The target is an ABM domain-containing protein from Kribbella.

Target sequence: MGILVRAEFVVRDGVEQEFAAAVRALLGRVAEEAGTLRYDWFRGPGYVVALEEYADSAAVLAHQEHVGDVLAQVFELAELTVLQVHGEVSPELRELLDSMPMAEVFPPLG

Starting minibinder: GLRLIKEAIETITIILEKMKRIVEKGEISEADQNSLYALGFLLAIHIRRLIRLIERFIANGGEDNEEADAEIEAEELQ

Predicted structure:
């Protein structure tokens, strides 16, 4: 079952160009990830939204590892304020997400 | 192997620099906390991966196993 992720980021003042460059790097890198099915970034009113789709929990973790150097920059340049993870999340991924107060997990309805 | 160690060290370095700045300003904002939580999440993923590689290295008698490493990387990219 696939994993759908919605994340919101508030970019720090004065680093908008650096943040945009990091996002472009992510977009270039995710093309190599077979398990990353969708990876789109959108502008919101005063924040940025990422909409992501992964084949499974292992693909989520693989993405984090594959682009970890760029993601560390993203997390330093911007505040992660919302992380909504939908699907059947593995015990490993759930344990990791539980460490973050802004993360919510939404299991499948049926 | 050395790439995963380098990535973990880079993440730790960013965390330490951020903690130093927080101590210098004398307060921790909600934005600081959320950044540290996200960096911690990423670091934990790097460490779990590194532990698996070390365990495979020890199980393989202290030798690199290119086939095992390729299997792990294939799982990441599937």
């Amino acid at each position: 079952m696939g994993i759908l992720v919605r994340a919101e980021f508030v970019v720090r003042d004065g680093v908008e160009q650096e943040f945009a460059a990091a996002v472009r790097a992510l977009l270039g890198r995710v093309a190599e990830e077979a398990g990353t099915l969708r990876y789109d970034w959108f502008r919101g009113p005063g924040y940025v939204v990422a909409l992501e789709e992964y084949a499974d929990s292992a693909a989520v973790l693989a993405h984090q590892e594959h682009v970890g150097d760029v993601l560390a920059q993203v997390f330093e340049l911007a505040e992660l304020t919302v992380l909504q993870v939908h699907g059947e999340v593995s015990p490993e991924l759930r344990e990791l997400l539980d460490s973050m107060p802004m993360a919510e997990v939404f299991p499948p309805l049926g | 192997g050395l790439r995963l160690i380098k990535e973990a060290i880079e993440t730790i370095t960013i965390i330490l620099e951020k903690m130093k700045r927080i101590v210098e300003k004398g307060e921790i904002s909600e934005a600081d906390q959320n950044s540290l939580y996200a960096l911690g999440f990423l670091l934990a993923i790097h460490i779990r991966r590194l532990i698996r590689l070390i365990e495979r290295f020890i199980a393989n008698g202290g030798e690199d196993n290119e086939e095992a490493d390729a299997e792990i990387e294939a799982e990441e990219l599937q």

The structures and the direction of every change in binding come from computation, and none has been checked by experiment.

We begin with L77H, in the binder's third helix, which leaves predicted affinity about the same. Leu77 forms a backbone-to-backbone hydrogen bond with the target's Ala34, while His77 has no lasting contact. That bond seems to matter little, and the starting design remains the parent sequence.

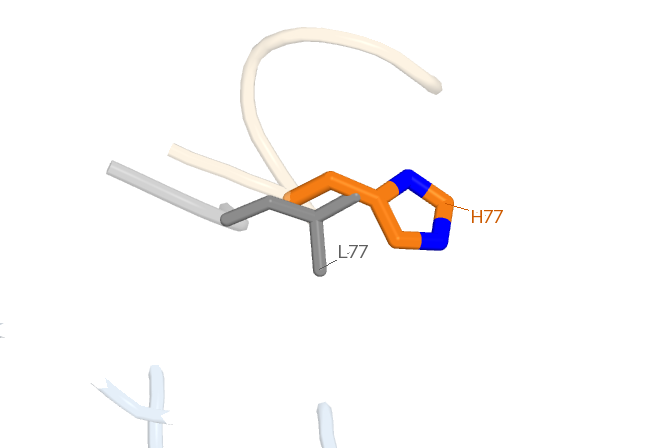
L77H, with the old binder laid onto the new pose and no target residue near enough to draw; close-ups show old side chains in gray, new ones in orange and target residues in blue. In every panel, a dashed line is a polar contact in that particular model; some don't hold up in repeat predictions, and the text doesn't count them.

With N34F+A38V, in the second helix, predicted binding is far weaker. The binder's Asn34 hydrogen-bonds to the target's Glu79 and lies against Met102, and its Ala38 fits against the target's Phe75 and Leu80. The variant cannot be placed reliably, so its contacts are unknown. Losing a polar partner, crowding a snug spot, or both could be responsible.

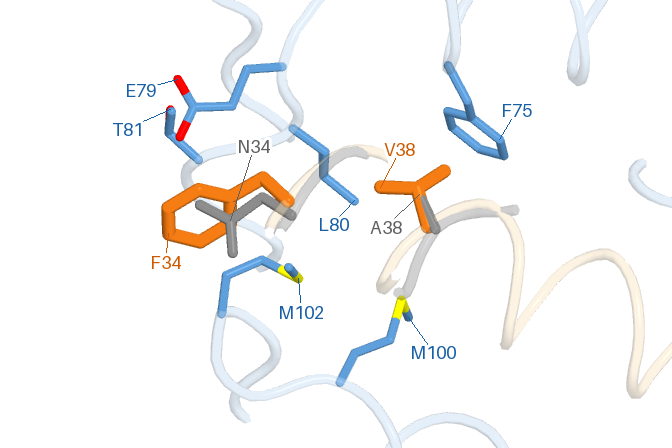
N34F+A38V, laid onto the earlier pose, near target Phe75, Glu79, Leu80 and Met102.

Q78R makes no appreciable difference to predicted binding. At the binder's tip, Gln78 shares a backbone hydrogen bond with the target's Gly35, whereas Arg78 only brushes Ala34 and Gly35. This end of the binder appears forgiving, and the parent sequence stays.

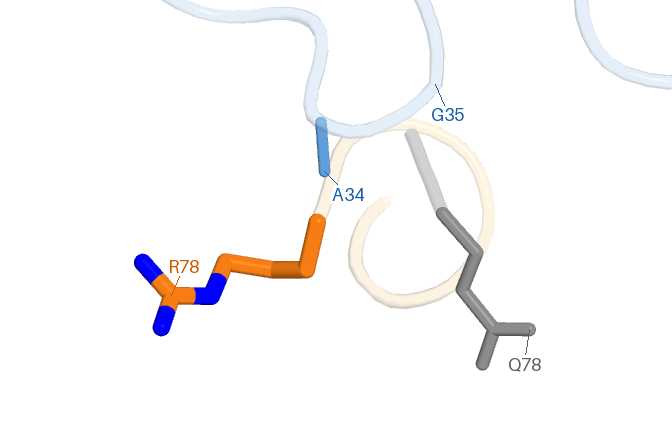
Q78R beside target Ala34 and Gly35.

F41L+R48F is a much poorer predicted binder. In the second helix, Phe41 nestles among the target's Gln64, Leu96, Leu97 and Met100, while Arg48 rests on the target's Glu92 and Leu96 and forms a salt bridge with Glu95. No dependable pose emerges for the variant. Leucine may underfill the hydrophobic patch, and phenylalanine cannot pair with an acid, but we cannot separate the two effects.

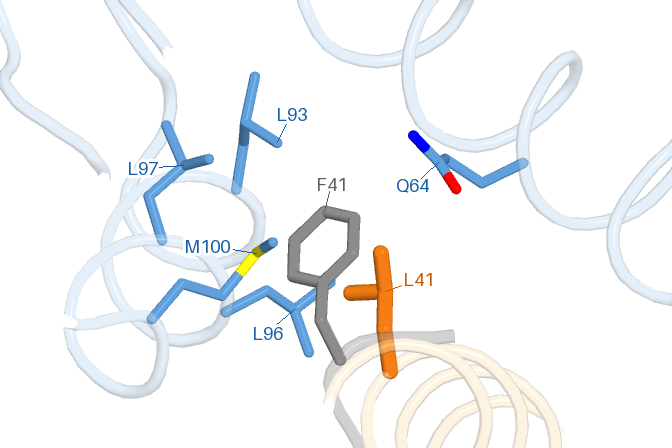
F41L among target Gln64, Leu93, Leu96, Leu97 and Met100.

After R49Q, predicted affinity holds steady. The binder's Arg49 leans on the target's Glu65; Gln49 does too and adds a hydrogen bond, while the binder's His46 stops packing there. A neutral polar side chain seems to serve as well as a positive one, and the mutation is not kept.

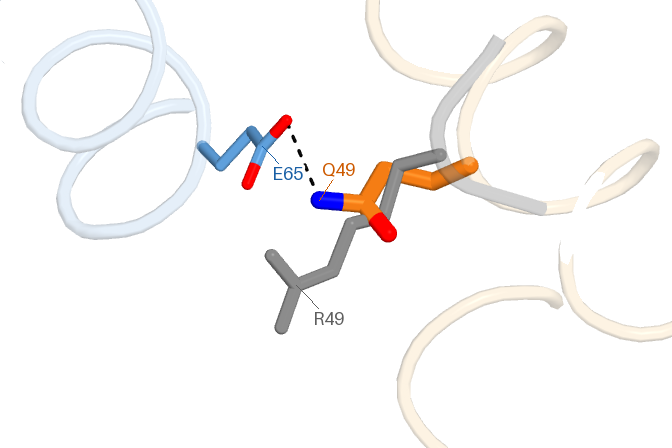
R49Q next to target Glu65.

E10D+L77I also binds about as well as the parent sequence in the prediction. Glu10, in the binder's first helix, only grazes the target's Asp69, and the shorter Asp10 has no steady partner. Ile77 trades the backbone bond to the target's Ala34 for contact with Ala62. Both positions look peripheral, and neither mutation is retained.

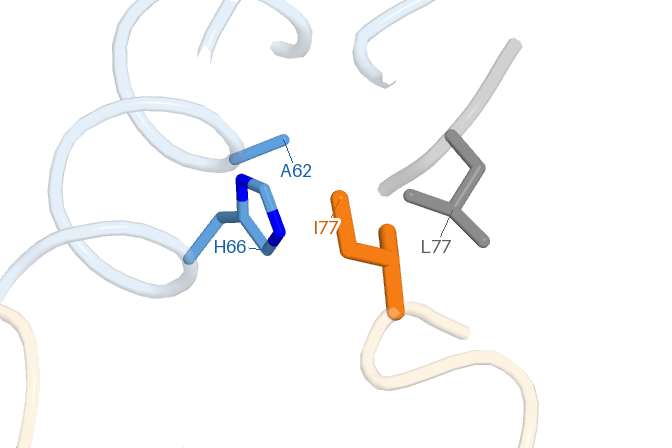
L77I, with the old binder laid onto the new pose, near target Ala62 and His66.

Predicted affinity falls with L42V+E75Q. Leu42, in the middle of the second helix, reaches the target's Gln64, Gly68, Leu71, Ala72 and Phe75, but the shorter valine keeps only Gly68 and Phe75. Nearby, the binder's Phe41 and Ile45 lose the target's Leu97 and Leu61, respectively. Binder position 75 has no regular contact before or after, so thinner packing around position 42 is the likelier cause.

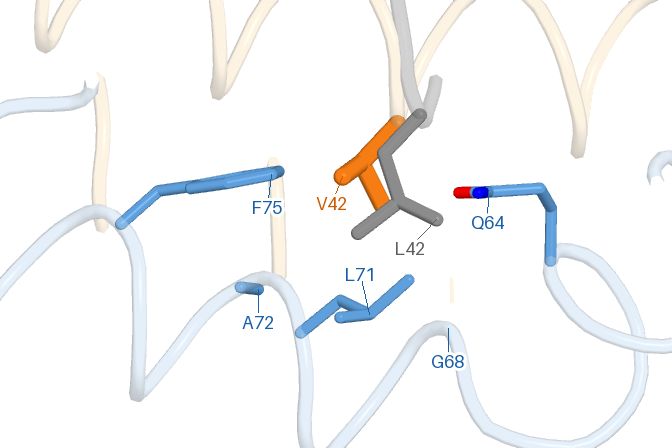
L42V facing target Gln64, Gly68, Leu71, Ala72 and Phe75.

F41W is predicted to diminish binding sharply. Tryptophan keeps the partners of Phe41, also reaches the target's Leu93, and hydrogen-bonds to Gln64. However, the binder's Ile45 loses the target's Leu96. The larger ring may disturb the fit of the helix, though the contacts alone hardly explain so large a drop. Touching more of the target does not guarantee a better design.

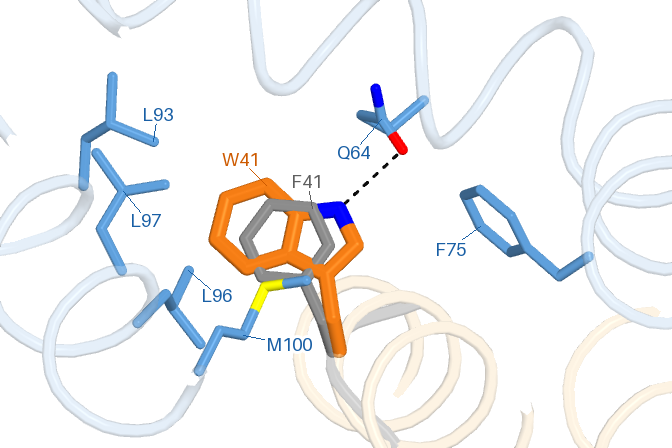
F41W among target Gln64, Phe75, Leu93, Leu96, Leu97 and Met100.

R52M leaves predicted binding essentially unchanged. Arg52, farther along the second helix, forms a salt bridge with the target's Glu92, and methionine finds nothing to hold. Charge pairs at the edge of an interface compete with water, which may be why this one is dispensable. The parent sequence stands.

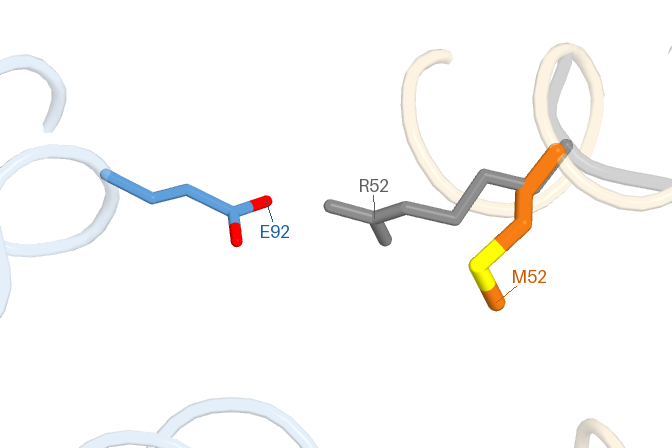
R52M near target Glu92.

With A38I, predicted affinity falls steeply, and the variant has no trustworthy pose. The small methyl group of the binder's Ala38 sits against the target's Phe75 and Leu80, where a branched side chain probably has no room. This mutation comes alone, so extra bulk here appears sufficient to do the damage, which also fits the earlier variant carrying valine.

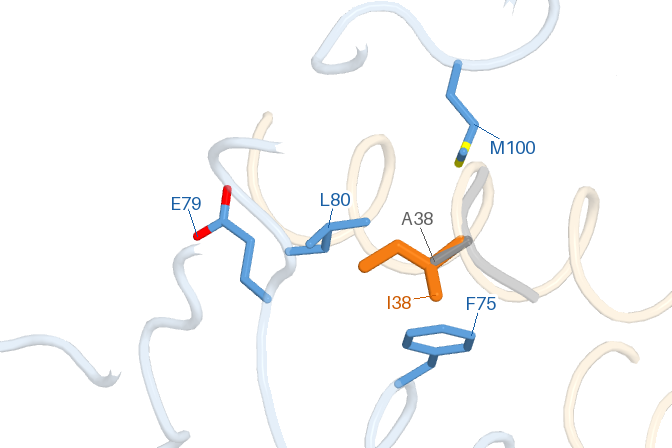
A38I, laid onto the earlier pose, near target Phe75, Glu79, Leu80 and Met100.

L42H+H46Q gives far weaker predicted binding. It puts a polar ring where the binder's Leu42 meets the target's Leu71, Ala72 and Phe75, and replaces the binder's His46, which hydrogen-bonds to the target's Glu65. The variant's placement is too uncertain to read contacts from. Histidine may suit that nonpolar surface poorly, but either mutation could contribute.

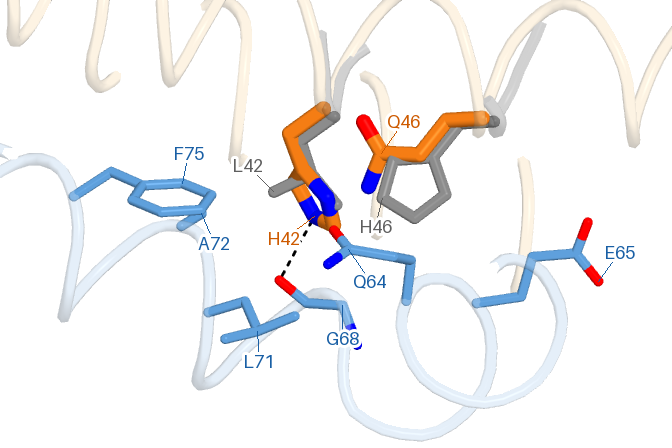
L42H+H46Q opposite target Gln64, Glu65, Gly68, Leu71, Ala72 and Phe75.

Predicted affinity rises with E30Q+E55R, at opposite ends of the second helix. Position 30 just skims the target's Glu79 as either residue, and position 55 has no stable contact either way, so direct contacts do not explain the gain. Removing two negative charges and adding a positive one may suit this acidic target, though neither mutation can be credited alone. This variant becomes the parent sequence.

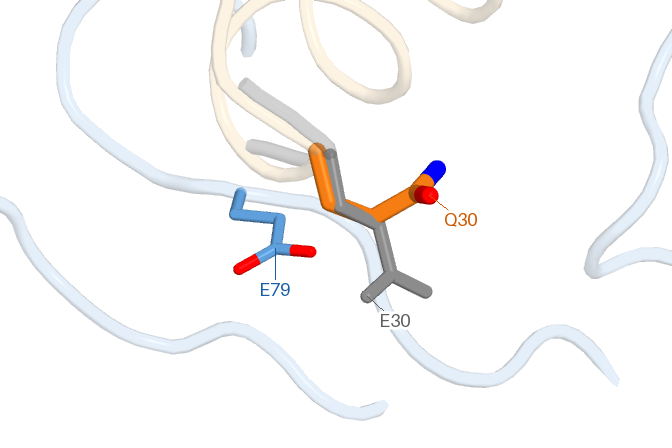
E30Q near target Glu79.

On that background, I14L is a poorer predicted binder. Ile14, in the first helix, lies against the target's Ala72 and Glu76, and leucine keeps only Ala72. The binder's Lys18 gains a salt bridge to that glutamate, but its Ala38 loses the target's Leu80. The altered side-chain shape may shift how the helices sit.

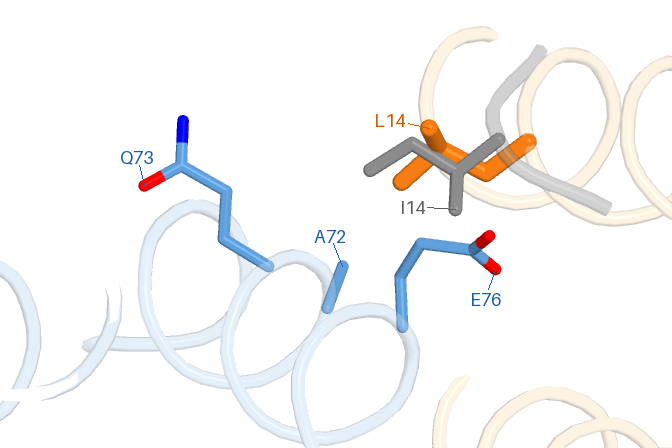
I14L beside target Ala72, Gln73 and Glu76.

For N34M+E76V, predicted binding is much weaker, and no reliable pose is found. Methionine cannot reproduce the hydrogen bond from the binder's Asn34 to the target's Glu79. The binder's own Glu76, in the third helix, had been touching the target's Ala62. Both variants that replace Asn34 fare badly, which suggests it matters, but each carries a second mutation.

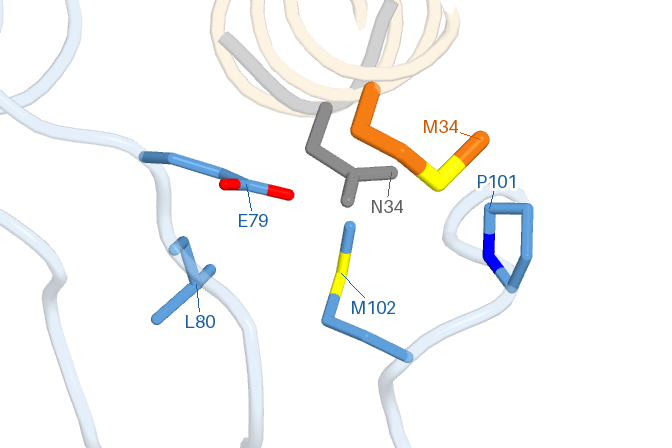
N34M, laid onto the earlier pose, near target Glu79, Leu80, Pro101 and Met102.

L42Q+I45L is predicted to diminish binding greatly. Of the target residues around Leu42, glutamine retains only Phe75. One helical turn away, Leu45 keeps the target's Leu61 and Gln64 but lets go of Glu65 and Leu96, which Ile45 reached. The binder's Ala38 also leaves the target's Leu80. Eroded packing across the center of the interface is the probable cause, and both mutations may share in it.

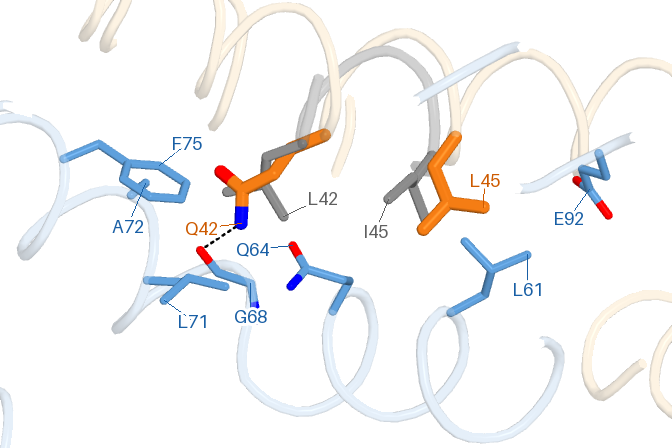
L42Q+I45L facing target Leu61, Gln64, Gly68, Leu71, Ala72, Phe75 and Glu92.

Predicted affinity falls a long way with R21A+Y37D. Alanine removes the salt bridge from Arg21, in the first helix, to the target's Glu76. Asp37, in the second, still touches the target's Pro101, but offers a small charged group where tyrosine offered a broad ring. The binder's Asn34 gains a hydrogen bond to the backbone of the target's Leu80, while Ala38 loses that leucine. Both mutations also make the binder more negative, so several causes are plausible.

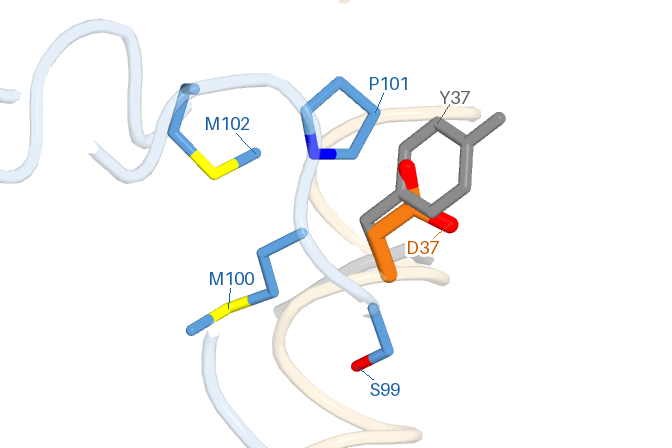
Y37D near target Ser99, Met100, Pro101 and Met102.

I14M gives weaker predicted binding. Methionine preserves the contacts of Ile14 with the target's Ala72 and Glu76. Yet, just as with leucine, the binder's Lys18 pairs with that glutamate and its Ala38 loses the target's Leu80. Isoleucine's shape may therefore matter more for seating the helices than for what it touches directly. The parent sequence is unchanged.

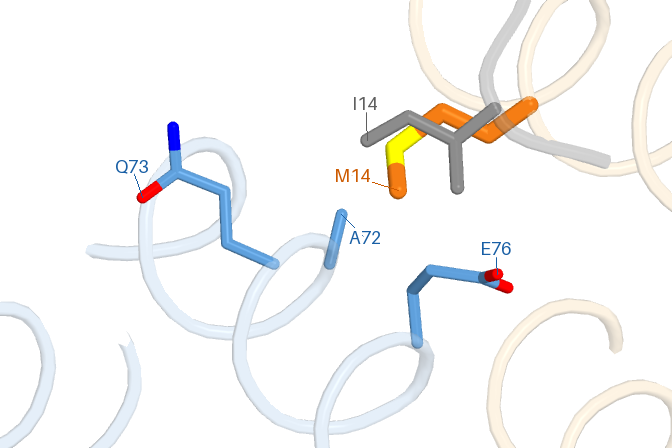
I14M beside target Ala72, Gln73 and Glu76.

T13I is predicted to boost binding. Neither threonine nor isoleucine at this first-helix position holds a target contact, so the effect seems indirect. The binder's Thr11 now meets the target's Gly68, and its Lys18 meets Ala72 and Gln73. The binder's Glu7 moves away from the like-charged target Asp69, and Ile14 gives up its contacts. Isoleucine favors helices more than threonine does and may resettle this one. The mutation is kept.

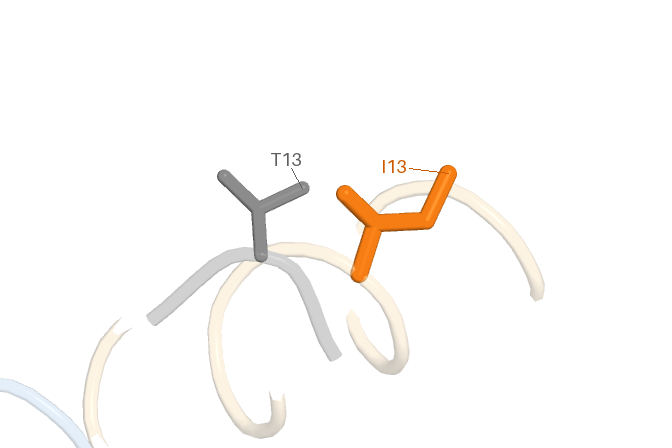
T13I, with the old binder laid onto the new pose and no target residue near enough to draw.

The best design is thus T13I+E30Q+E55R, a far better predicted binder than the starting one, with a confidently modelled interface.

Final sequence: GLRLIKEAIETIIIILEKMKRIVEKGEISQADQNSLYALGFLLAIHIRRLIRLIRRFIANGGEDNEEADAEIEAEELQ

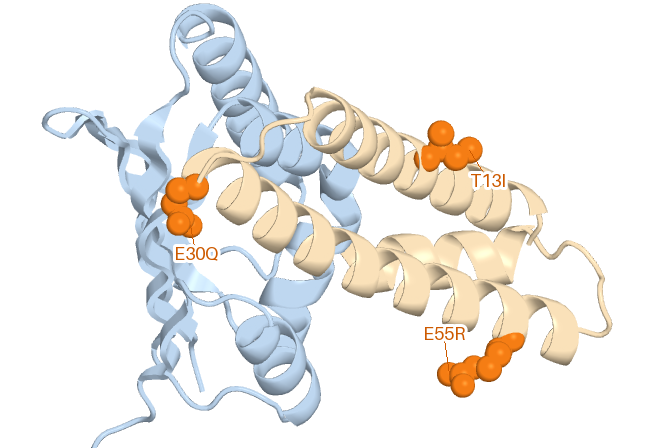
The final complex, with the target in pale blue, the binder in pale orange and the side chains that differ from the start as orange spheres.

So what does this target want? The predictions favor a binder whose second helix carries the interface with closely fitted nonpolar side chains. That means a small alanine at position 38 against the target's Phe75 and Leu80, and phenylalanine at 41 against Leu96, Leu97 and Met100. Mostly on the evidence of paired mutations, they also favor leucine at 42 by the target's Leu71 and Phe75, and isoleucine at 45 by Leu61 and Leu96.

Around this core, the favored design has Asn34 bonding to the target's Glu79, Tyr37 over Pro101, Arg21 paired with Glu76, and Arg48 paired with Glu92 and Glu95, though none of these is tested alone. Binder positions 49, 52, 77 and 78 tolerate the substitutions tried. The predicted gains come from residues with little or no target contact: isoleucine at 13 and a less negative surface at 30 and 55. The predictions argue against extra bulk at 38 or 41 and against leucine or methionine in place of Ile14, and, less firmly, against shorter or polar residues at 42 and added negative charge facing this acidic target.